The target is methionine–tRNA ligase: MVTIEDFSKIELRIGKIVEVEDLEGAKKPIYAMKVDLGELGIRSIAAGIKDVYSKEQLLGKRVVVVANLDPKRIANFVSEGMVLAAEDESGISLLGPDKELMPGSRVR

The starting binder is a nanobody, numbered sequentially along its chain: QLQLVESGGGLVQAGGSMRLSCAASRNITDYAMGWHRQAPGKQRELVAKIVYGRTYYADSVKGRFTISRDNTKNTVYLQMNSLKVEDTAVYYCAARDIFIMLRYWGQGTQVTVSS

A model of the two together, with the target as the first chain:
């Protein structure tokens, strides 16, 4: 059971993916992305979604980012947030706004 | 690198029970763990999933199958009761890293339900 106060502890922002590269040194299919969070700056974020998304599909895409998560090291890369996704039997899909919103827009 | 090894498959009569195990090579606390199955000529489908104590079941197995995990033993289980011939498939243990969404698969174990 969680309260609305508990939910409000998670900082969710709209991000715009502005760069996508293969994560250097990784043996697994991981992207290293730069994600524009507006006033919060550009974040480096890792995501193991190469089997679902091409670089072309990701570039410019609006996504929902958890912006106040502790950084996580993956090999020599430090991931500074987490993109949100949903999954069903057809696979994984990134979550984003229905309409184009400015990078850094708050999510509630 | 996470490795997953399934065990417990085999032949069972319809109406019977079977328990599958999936041993992980490292701590699985921050992974969404699950079981998928693939019957001959069909696409692989999600059977059950567990993440942070929350469970999901495909409609075809609700009430008959139970997924559980023991993080201290790095192991995930699938208890399968009231088995039907249509449950015949290769069952795969799967993991998805919660943070970066990377997917890992086991090698699969055959479950055959005879009438």
């Amino acid at each position: 059971m969680v309260t609305i106060e508990d939910f409000s502890k998670i900082e969710l922002r709209i991000g715009k993916i502005v760069e996508v590269e293969d994560l250097e040194g990784a043996k697994k299919p991981i992207y290293a992305m730069k994600v524009d969070l507006g006033e919060l700056g550009i974040r480096s974020i890792a995501a193991g979604i190469k089997d679902v998304y091409s670089k072309e599909q990701l570039l410019g895409k609006r996504v929902v980012v958890v912006a106040n998560l502790d950084p996580k090291r993956i090999a020599n890369f430090v991931s500074e947030g987490m993109v949100l996704a949903a999954e069903d039997e057809s696979g994984i899909s990134l979550l984003g706004p229905d309409k184009e919103l400015m990078p850094g827009s708050r999510v509630r | 690198q996470l490795q997953l090894v399934e065990s417990g498959g085999g032949l069972v009569q319809a109406g019977g029970s079977m328990r599958l195990s999936c041993a992980a090579s490292r701590n699985i606390t921050d992974y969404a763990m699950g079981w998928h199955r693939q019957a001959p000529g069909k696409q692989r489908e999600l059977v059950a999933k567990i993440v942070y104590g929350r469970t999901y079941y495909a409609d075809s197995v609700k009430g008959r199958f139970t997924i559980s995990r023991d993080n201290t033993k790095n192991t995930v289980y699938l208890q399968m009761n009231s088995l039907k011939v249509e449950d015949t498939a290769v069952y795969y243990c799967a993991a998805r890293d919660i943070f970066i969404m990377l997917r890992y698969w086991g090698q699969g174990t055959q479950v055959t339900v005879s009438s």

All structures and binding outcomes here are computed predictions, not laboratory measurements.

What happens to affinity when Asp97Glu/Phe99Leu is introduced into the starting binder, our first reference? In its CDR3 loop, Asp97 has no steady contact, while Phe99 rests against target Leu69 and Lys72.

Prediction: Affinity falls. Glu97 forms a salt bridge with target Lys72, Leu99 trades target Leu69 for Met82, and binder Ile100 loses target Ile30. The new charge pair may not repay the lost packing.

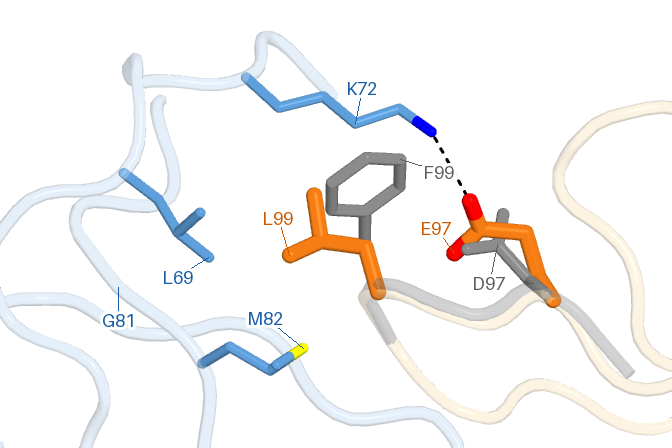
Asp97Glu/Phe99Leu, with old side chains gray and new ones orange, beside target Leu69, Lys72 and Met82 in blue. Here and below, any dashes link polar atoms that lie close in one sampled model; only those that persist from model to model count as bonds in the text.

How does Met101Tyr/Leu102Tyr/Arg103Asn/Tyr104Asn compare with the reference? Met101 sits among target Ile49, Ala85, Ile92 and Leu94, and Leu102 against target Lys28, Pro29, Ile30 and Gly48. Arg103 pairs with target Glu87, and Tyr104 touches target Lys28.

Prediction: It falls far short. The mutant cannot be placed reliably on the target. Two bulky tyrosines may crowd the site, though no single change can be blamed.

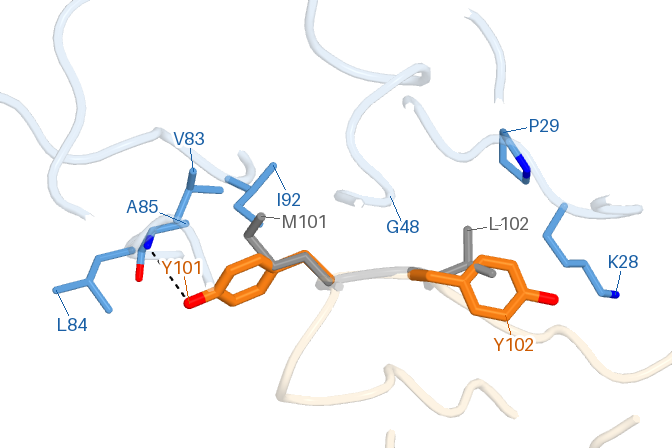
Met101Tyr/Leu102Tyr near target Lys28, Pro29, Ala85 and Ile92.

Would I regret ordering Met101Asn/Leu102Phe? It replaces the same two hydrophobic residues, which lie against target Ile92 and Pro29 respectively.

Prediction: Probably; binding gets much worse. Again, no dependable complex emerges. Asparagine may be too short and polar for its hydrophobic surroundings, or phenylalanine may fit leucine's place poorly.

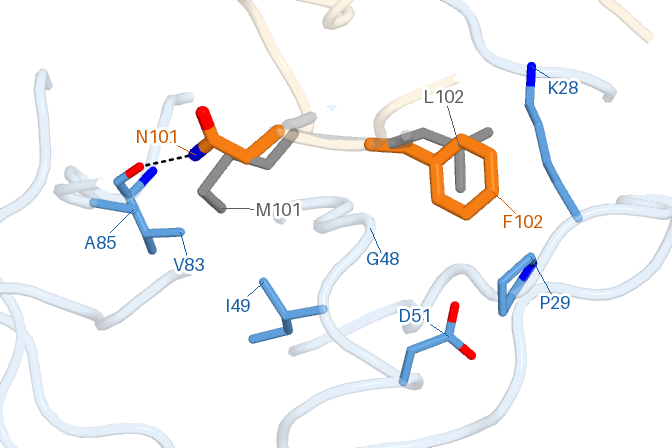
Met101Asn/Leu102Phe near target Lys28, Pro29, Ile49 and Ala85.

Is Asp97Gln/Leu102Asp a gain, a loss or neutral for binding? Asp97 has no regular partner, whereas Leu102 covers target Lys28, Pro29, Ile30 and Gly48.

Prediction: A large loss. The binding arrangement is too uncertain to read contacts from. Burying a charge where leucine lay is a plausible cost.

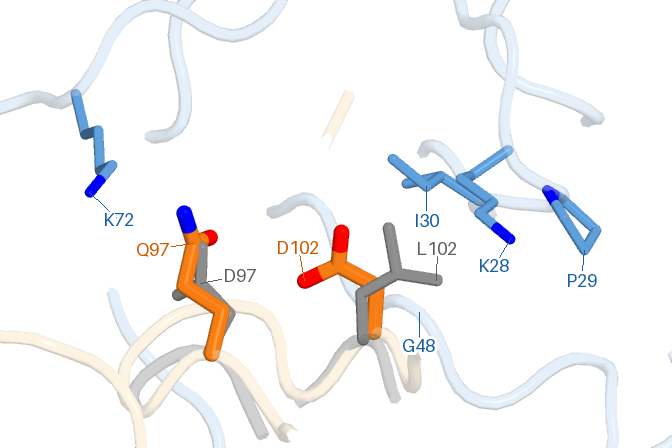
Asp97Gln/Leu102Asp near target Lys28, Pro29, Ile30 and Lys72.

What does Phe99Arg/Met101His do to affinity? Phe99 leans on target Leu69 and Lys72, and Met101 occupies the hydrophobic patch around target Ile49, Ala85 and Ile92.

Prediction: Affinity rises, and this mutant becomes the reference. Both new residues keep those partners. Arg99 adds target Met82 and hydrogen bonds to the backbone of target Asp70 and Ser79. His101 gives up target Leu94 but bonds to the backbone of target Val83. Adding hydrogen bonds while retaining most packing probably explains the pair's advantage.

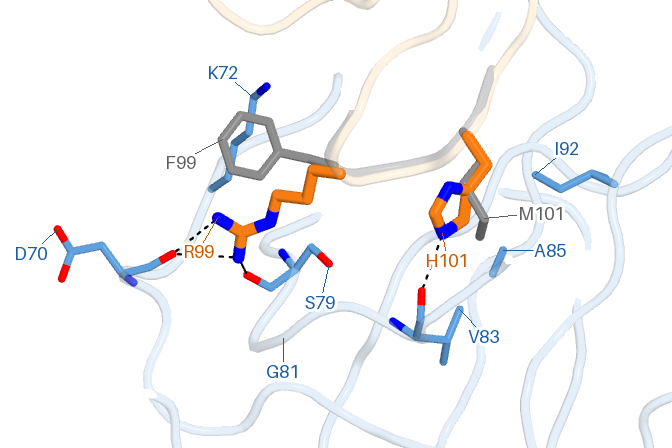
Phe99Arg/Met101His near target Asp70, Ser79, Val83 and Ile92.

How does Arg99Lys/Ile100Glu/Leu102Tyr/Arg103Gln measure up to the new reference? Ile100 touches target Ile30, Ala46 and Ile74 and bonds backbone to backbone with target Gly48. Arg99 holds the target backbone, Leu102 covers the target's Pro29 patch, and Arg103 pairs with target Glu87.

Prediction: It does far worse, with no trustworthy placement. Glutamate probably suits isoleucine's nonpolar site badly, and lysine offers fewer hydrogen-bonding options than arginine, but the four effects cannot be separated.

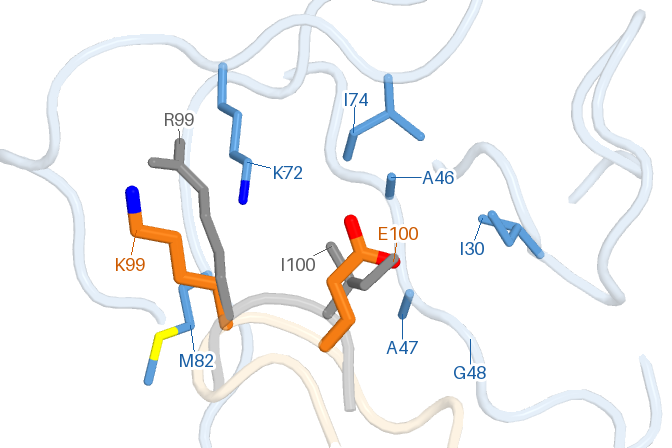
Arg99Lys/Ile100Glu, laid onto the reference's pose, near target Ile30, Ala46, Lys72 and Ile74.

Is Asp30Gly/Ala32Ser an order I would regret? Neither of these CDR1 residues has a steady contact with the target.

Prediction: No, binding improves, and both changes are carried forward. Gly30 still has no partner, but Ser32 hydrogen bonds to target Glu87. In CDR2, Lys49 now forms a salt bridge with that glutamate and bonds to the backbone of target Asp88, while binder Val51 also meets Glu87. Binder Arg96 leaves Glu87, and binder Asp97 loses a salt bridge to target Lys72. The benefit may come from this reorganized polar network.

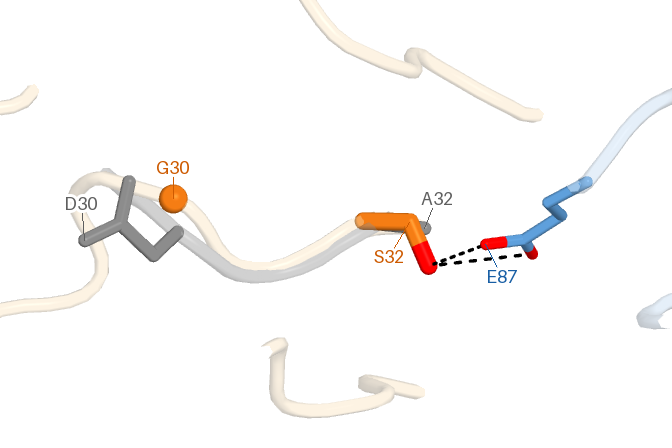
Asp30Gly/Ala32Ser and target Glu87, with the old binder laid onto the new pose.

Does Ser32Tyr/His101Ser count as gain, loss or neutral? Ser32 bonds to target Glu87, and His101 combines hydrophobic packing with its bond to target Val83.

Prediction: A large loss. Both hydrogen bonds vanish, and the new residues only graze the target. Binder Val51 and Tyr56 also lose contacts. Tyrosine seems too large for one site and serine too small for the other.

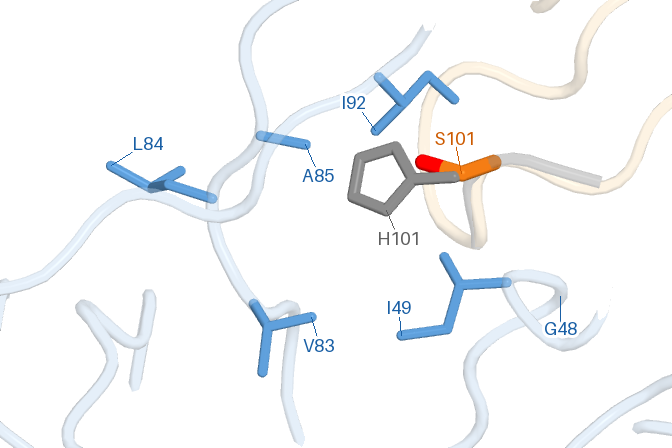
His101Ser near target Ile49, Val83, Ala85 and Ile92.

How does affinity respond to Val51Ala/Arg96Lys? Binder Val51 touches target Glu87, while Arg96 forms a salt bridge with target Asp51 and lies against target Ile92.

Prediction: Affinity falls sharply. Ala51 loses contact, and Lys96 turns to target Glu87, as does binder Arg103. Binder Ser32 and Lys49 lose their bonds there. Even conservative changes can apparently upset this network, and replacement salt bridges do not seem to compensate.

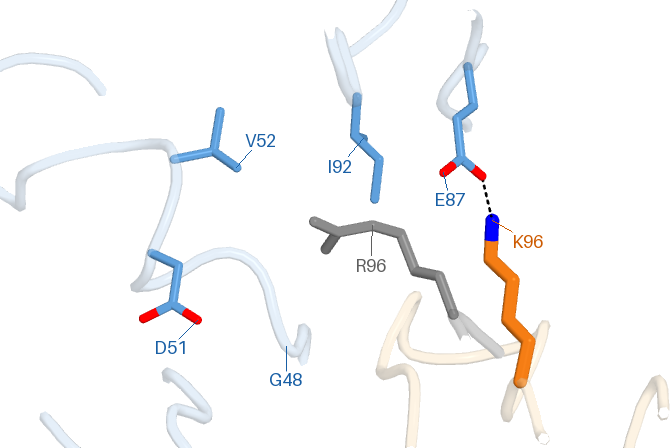
Arg96Lys near target Asp51, Glu87 and Ile92.

Where does Ser32Thr/Lys49Asn/Ile98Arg/Ile100Leu stand against the reference? Ser32 and Lys49 hold target Glu87, Ile98 brushes target Met82, and Ile100 contacts target Ile30, Ala46 and Ile74.

Prediction: Far below it. Thr32 scarcely reaches Glu87, Asn49 disengages, and Arg98 remains marginal. Leu100 keeps its backbone bond to target Gly48 but loses target Ile30. The loosened hold on Glu87 is a likely contributor.

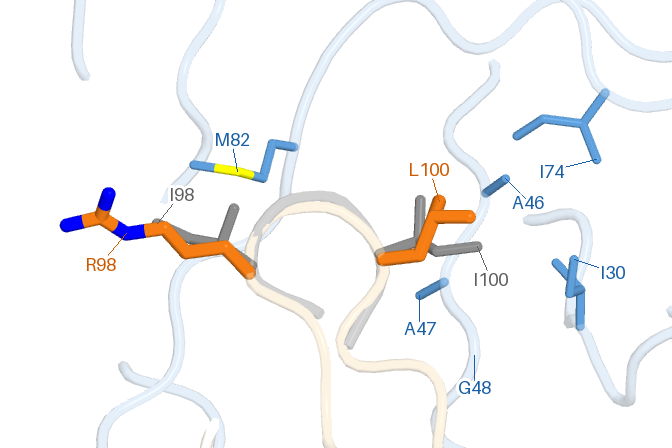
Ile98Arg/Ile100Leu near target Ile30, Ala46, Ile74 and Met82.

Would I be sorry to order Ser32Tyr/Arg96Asn/Ile98Phe/Leu102Phe? Ser32 and Arg96 engage target Glu87 and Asp51 respectively, Ile98 skims target Met82, and Leu102 covers the target's Pro29 patch.

Prediction: Probably; binding is much weaker. Phe98 settles against Met82, but Tyr32 and Asn96 find no steady partners, Phe102 loses target Ile30 and Gly48, and binder Lys49 loses its bonds. These losses presumably outweigh the added packing.

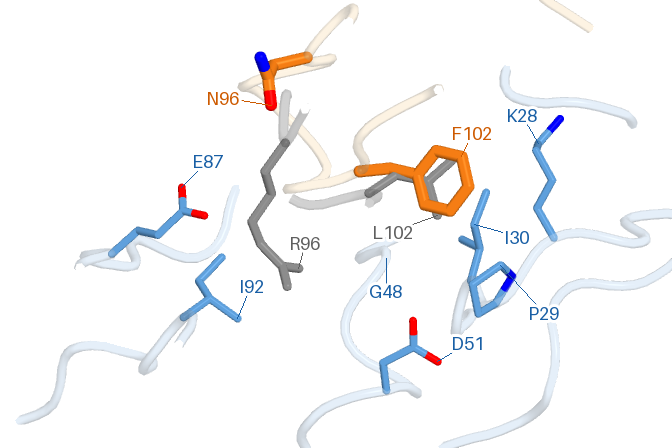
Arg96Asn/Leu102Phe near target Pro29, Ile30, Asp51 and Ile92.

Which label fits Thr29Ile/Gly53Asp/Ile98Leu/Arg103Leu: gain, loss or neutral? Thr29 and Gly53 have no steady contacts. Ile98 only brushes target Met82, as Arg103 does target Gly48 and Asp51.

Prediction: Gain, making this the reference. Leu98 now packs against Met82, while Ile29 and Asp53 remain unengaged and Leu103 stays peripheral. Leucine's shape may suit the methionine better, but the contacts explain little else, and the credit belongs to the set.

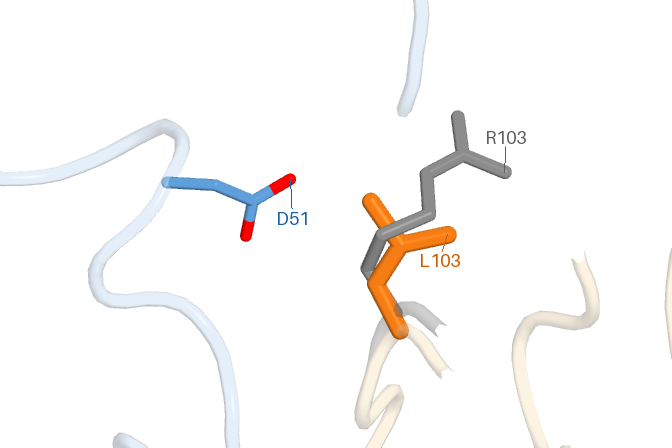
Arg103Leu near target Asp51.

What happens to affinity with Tyr56Lys/Leu98Ile/His101Leu/Leu103Ile? Tyr56, in CDR2, lies against target Asp88 and Glu89. Leu98 meets target Met82, His101 bonds to target Val83, and Leu103 makes only glancing contact.

Prediction: Affinity drops steeply. Lys56 gains a salt bridge with Glu89, but both isoleucines hardly touch the target. Leu101 keeps the packing, although its side chain cannot hydrogen bond. Binder Ser32 and Lys49 also lose hydrogen bonds, so the cost is probably spread across several sites.

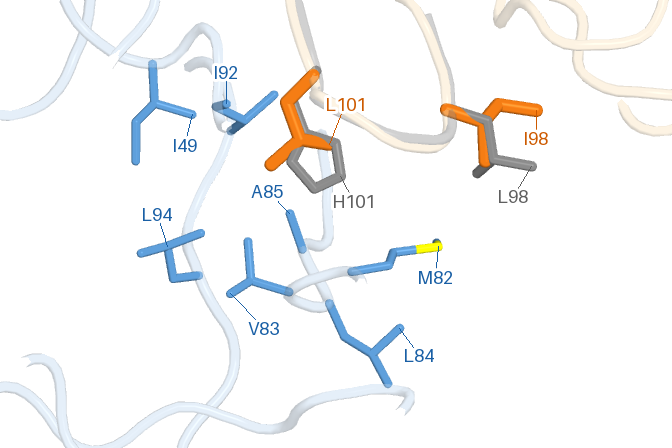
Leu98Ile/His101Leu near target Ile49, Met82, Val83 and Ile92.

How does Ser32Asn/Tyr56Asn/Ile100Phe/His101Gln compare with the reference? Ser32 and Tyr56 hold the target's Glu87–Glu89 stretch, Ile100 sits by target Ala46 and Ile74, and His101 reaches target Val83 and Ala85.

Prediction: It falls far short. Phe100 adds target Lys72 and Ser79, but both asparagines disengage, Gln101 loses Val83 and Ala85, and binder Lys49 loses its salt bridge. A broader footprint at one position apparently cannot offset these losses.

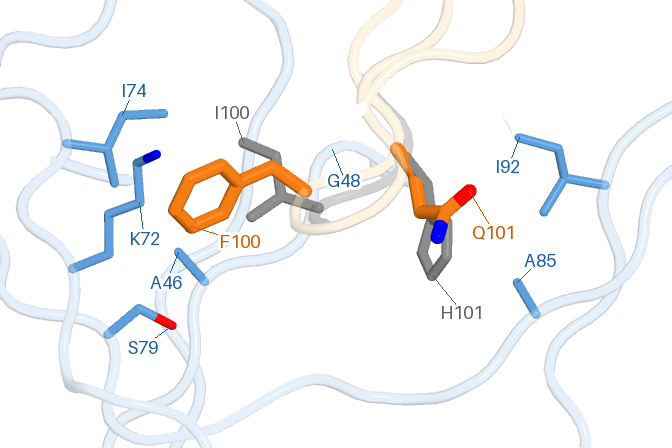
Ile100Phe/His101Gln near target Lys72, Ile74, Ala85 and Ile92.

Would I regret choosing Ser32Ala/Arg54Ser/Arg99Leu/His101Leu? Arg54 has no steady partner. Ser32 bonds to target Glu87, Arg99 to target Asp70 and Ser79, and His101 to target Val83.

Prediction: Probably; binding gets worse. Leu99 lies against target Lys72 and Met82, and Leu101 retains the hydrophobic patch. Ala32 only grazes Glu87, and Ser54 stays free. All those hydrogen bonds disappear, suggesting that packing alone is an incomplete substitute.

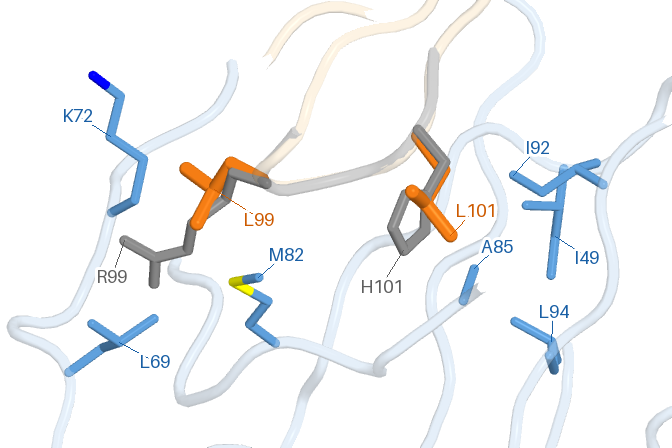
Arg99Leu/His101Leu near target Ile49, Lys72, Met82 and Ile92.

Is Arg99Tyr/His101Tyr a gain, a loss or neutral? Both existing residues combine packing with bonds to the target backbone, Arg99 at Asp70 and Ser79, and His101 at Val83.

Prediction: Loss. Tyr101 keeps the packing and bonds to the backbone of target Val83 and Ala85, so a larger ring can fit here. Tyr99, however, touches only target Met82, which binder Leu98 loses. Removing arginine is the likelier cause, though neither change is tested alone.

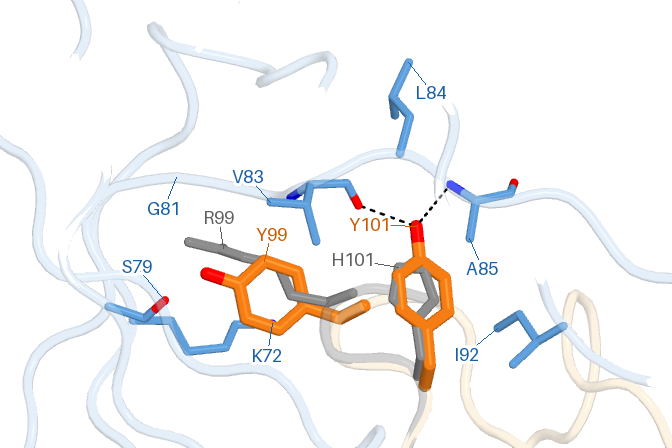
Arg99Tyr/His101Tyr near target Lys72, Ser79, Val83 and Ala85.

The best design overall, predicted to bind far better than the start, combines Phe99Arg/Met101His, Asp30Gly/Ala32Ser and Thr29Ile/Gly53Asp/Ile98Leu/Arg103Leu: QLQLVESGGGLVQAGGSMRLSCAASRNIIGYSMGWHRQAPGKQRELVAKIVYDRTYYADSVKGRFTISRDNTKNTVYLQMNSLKVEDTAVYYCAARDLRIHLLYWGQGTQVTVSS

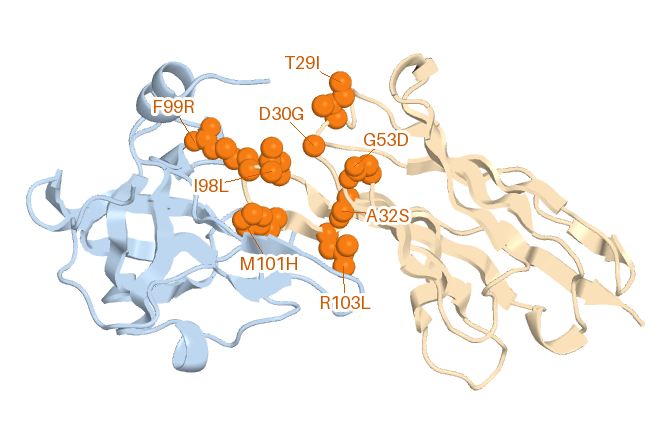
The final complex, with the target pale blue, the binder pale orange and the changed side chains as orange spheres.

Against this target, the predictions favor a CDR3 that combines hydrophobic packing with hydrogen bonds to the target backbone. Arg99 reaches target Asp70 and Ser79, while His101 bonds to target Val83 from within a nonpolar patch. Aliphatic side chains suit the neighboring positions: Leu98 on target Met82, Ile100 among target Ile30, Ala46 and Ile74, and Leu102 by target Pro29.

They also favor specific partners for the target's acidic residues: Arg96 for Asp51, a small Ser32 alongside Lys49 and Val51 for Glu87, and Tyr56 for Asp88 and Glu89. Because the changes come in groups, each preference is an inference. With that caution, the predictions argue against acidic residues at binder positions 100 and 102, aromatic rings at 102, bulk at 32, short polar side chains at 101, and giving up the hydrogen bonds at 99 or around target Glu87.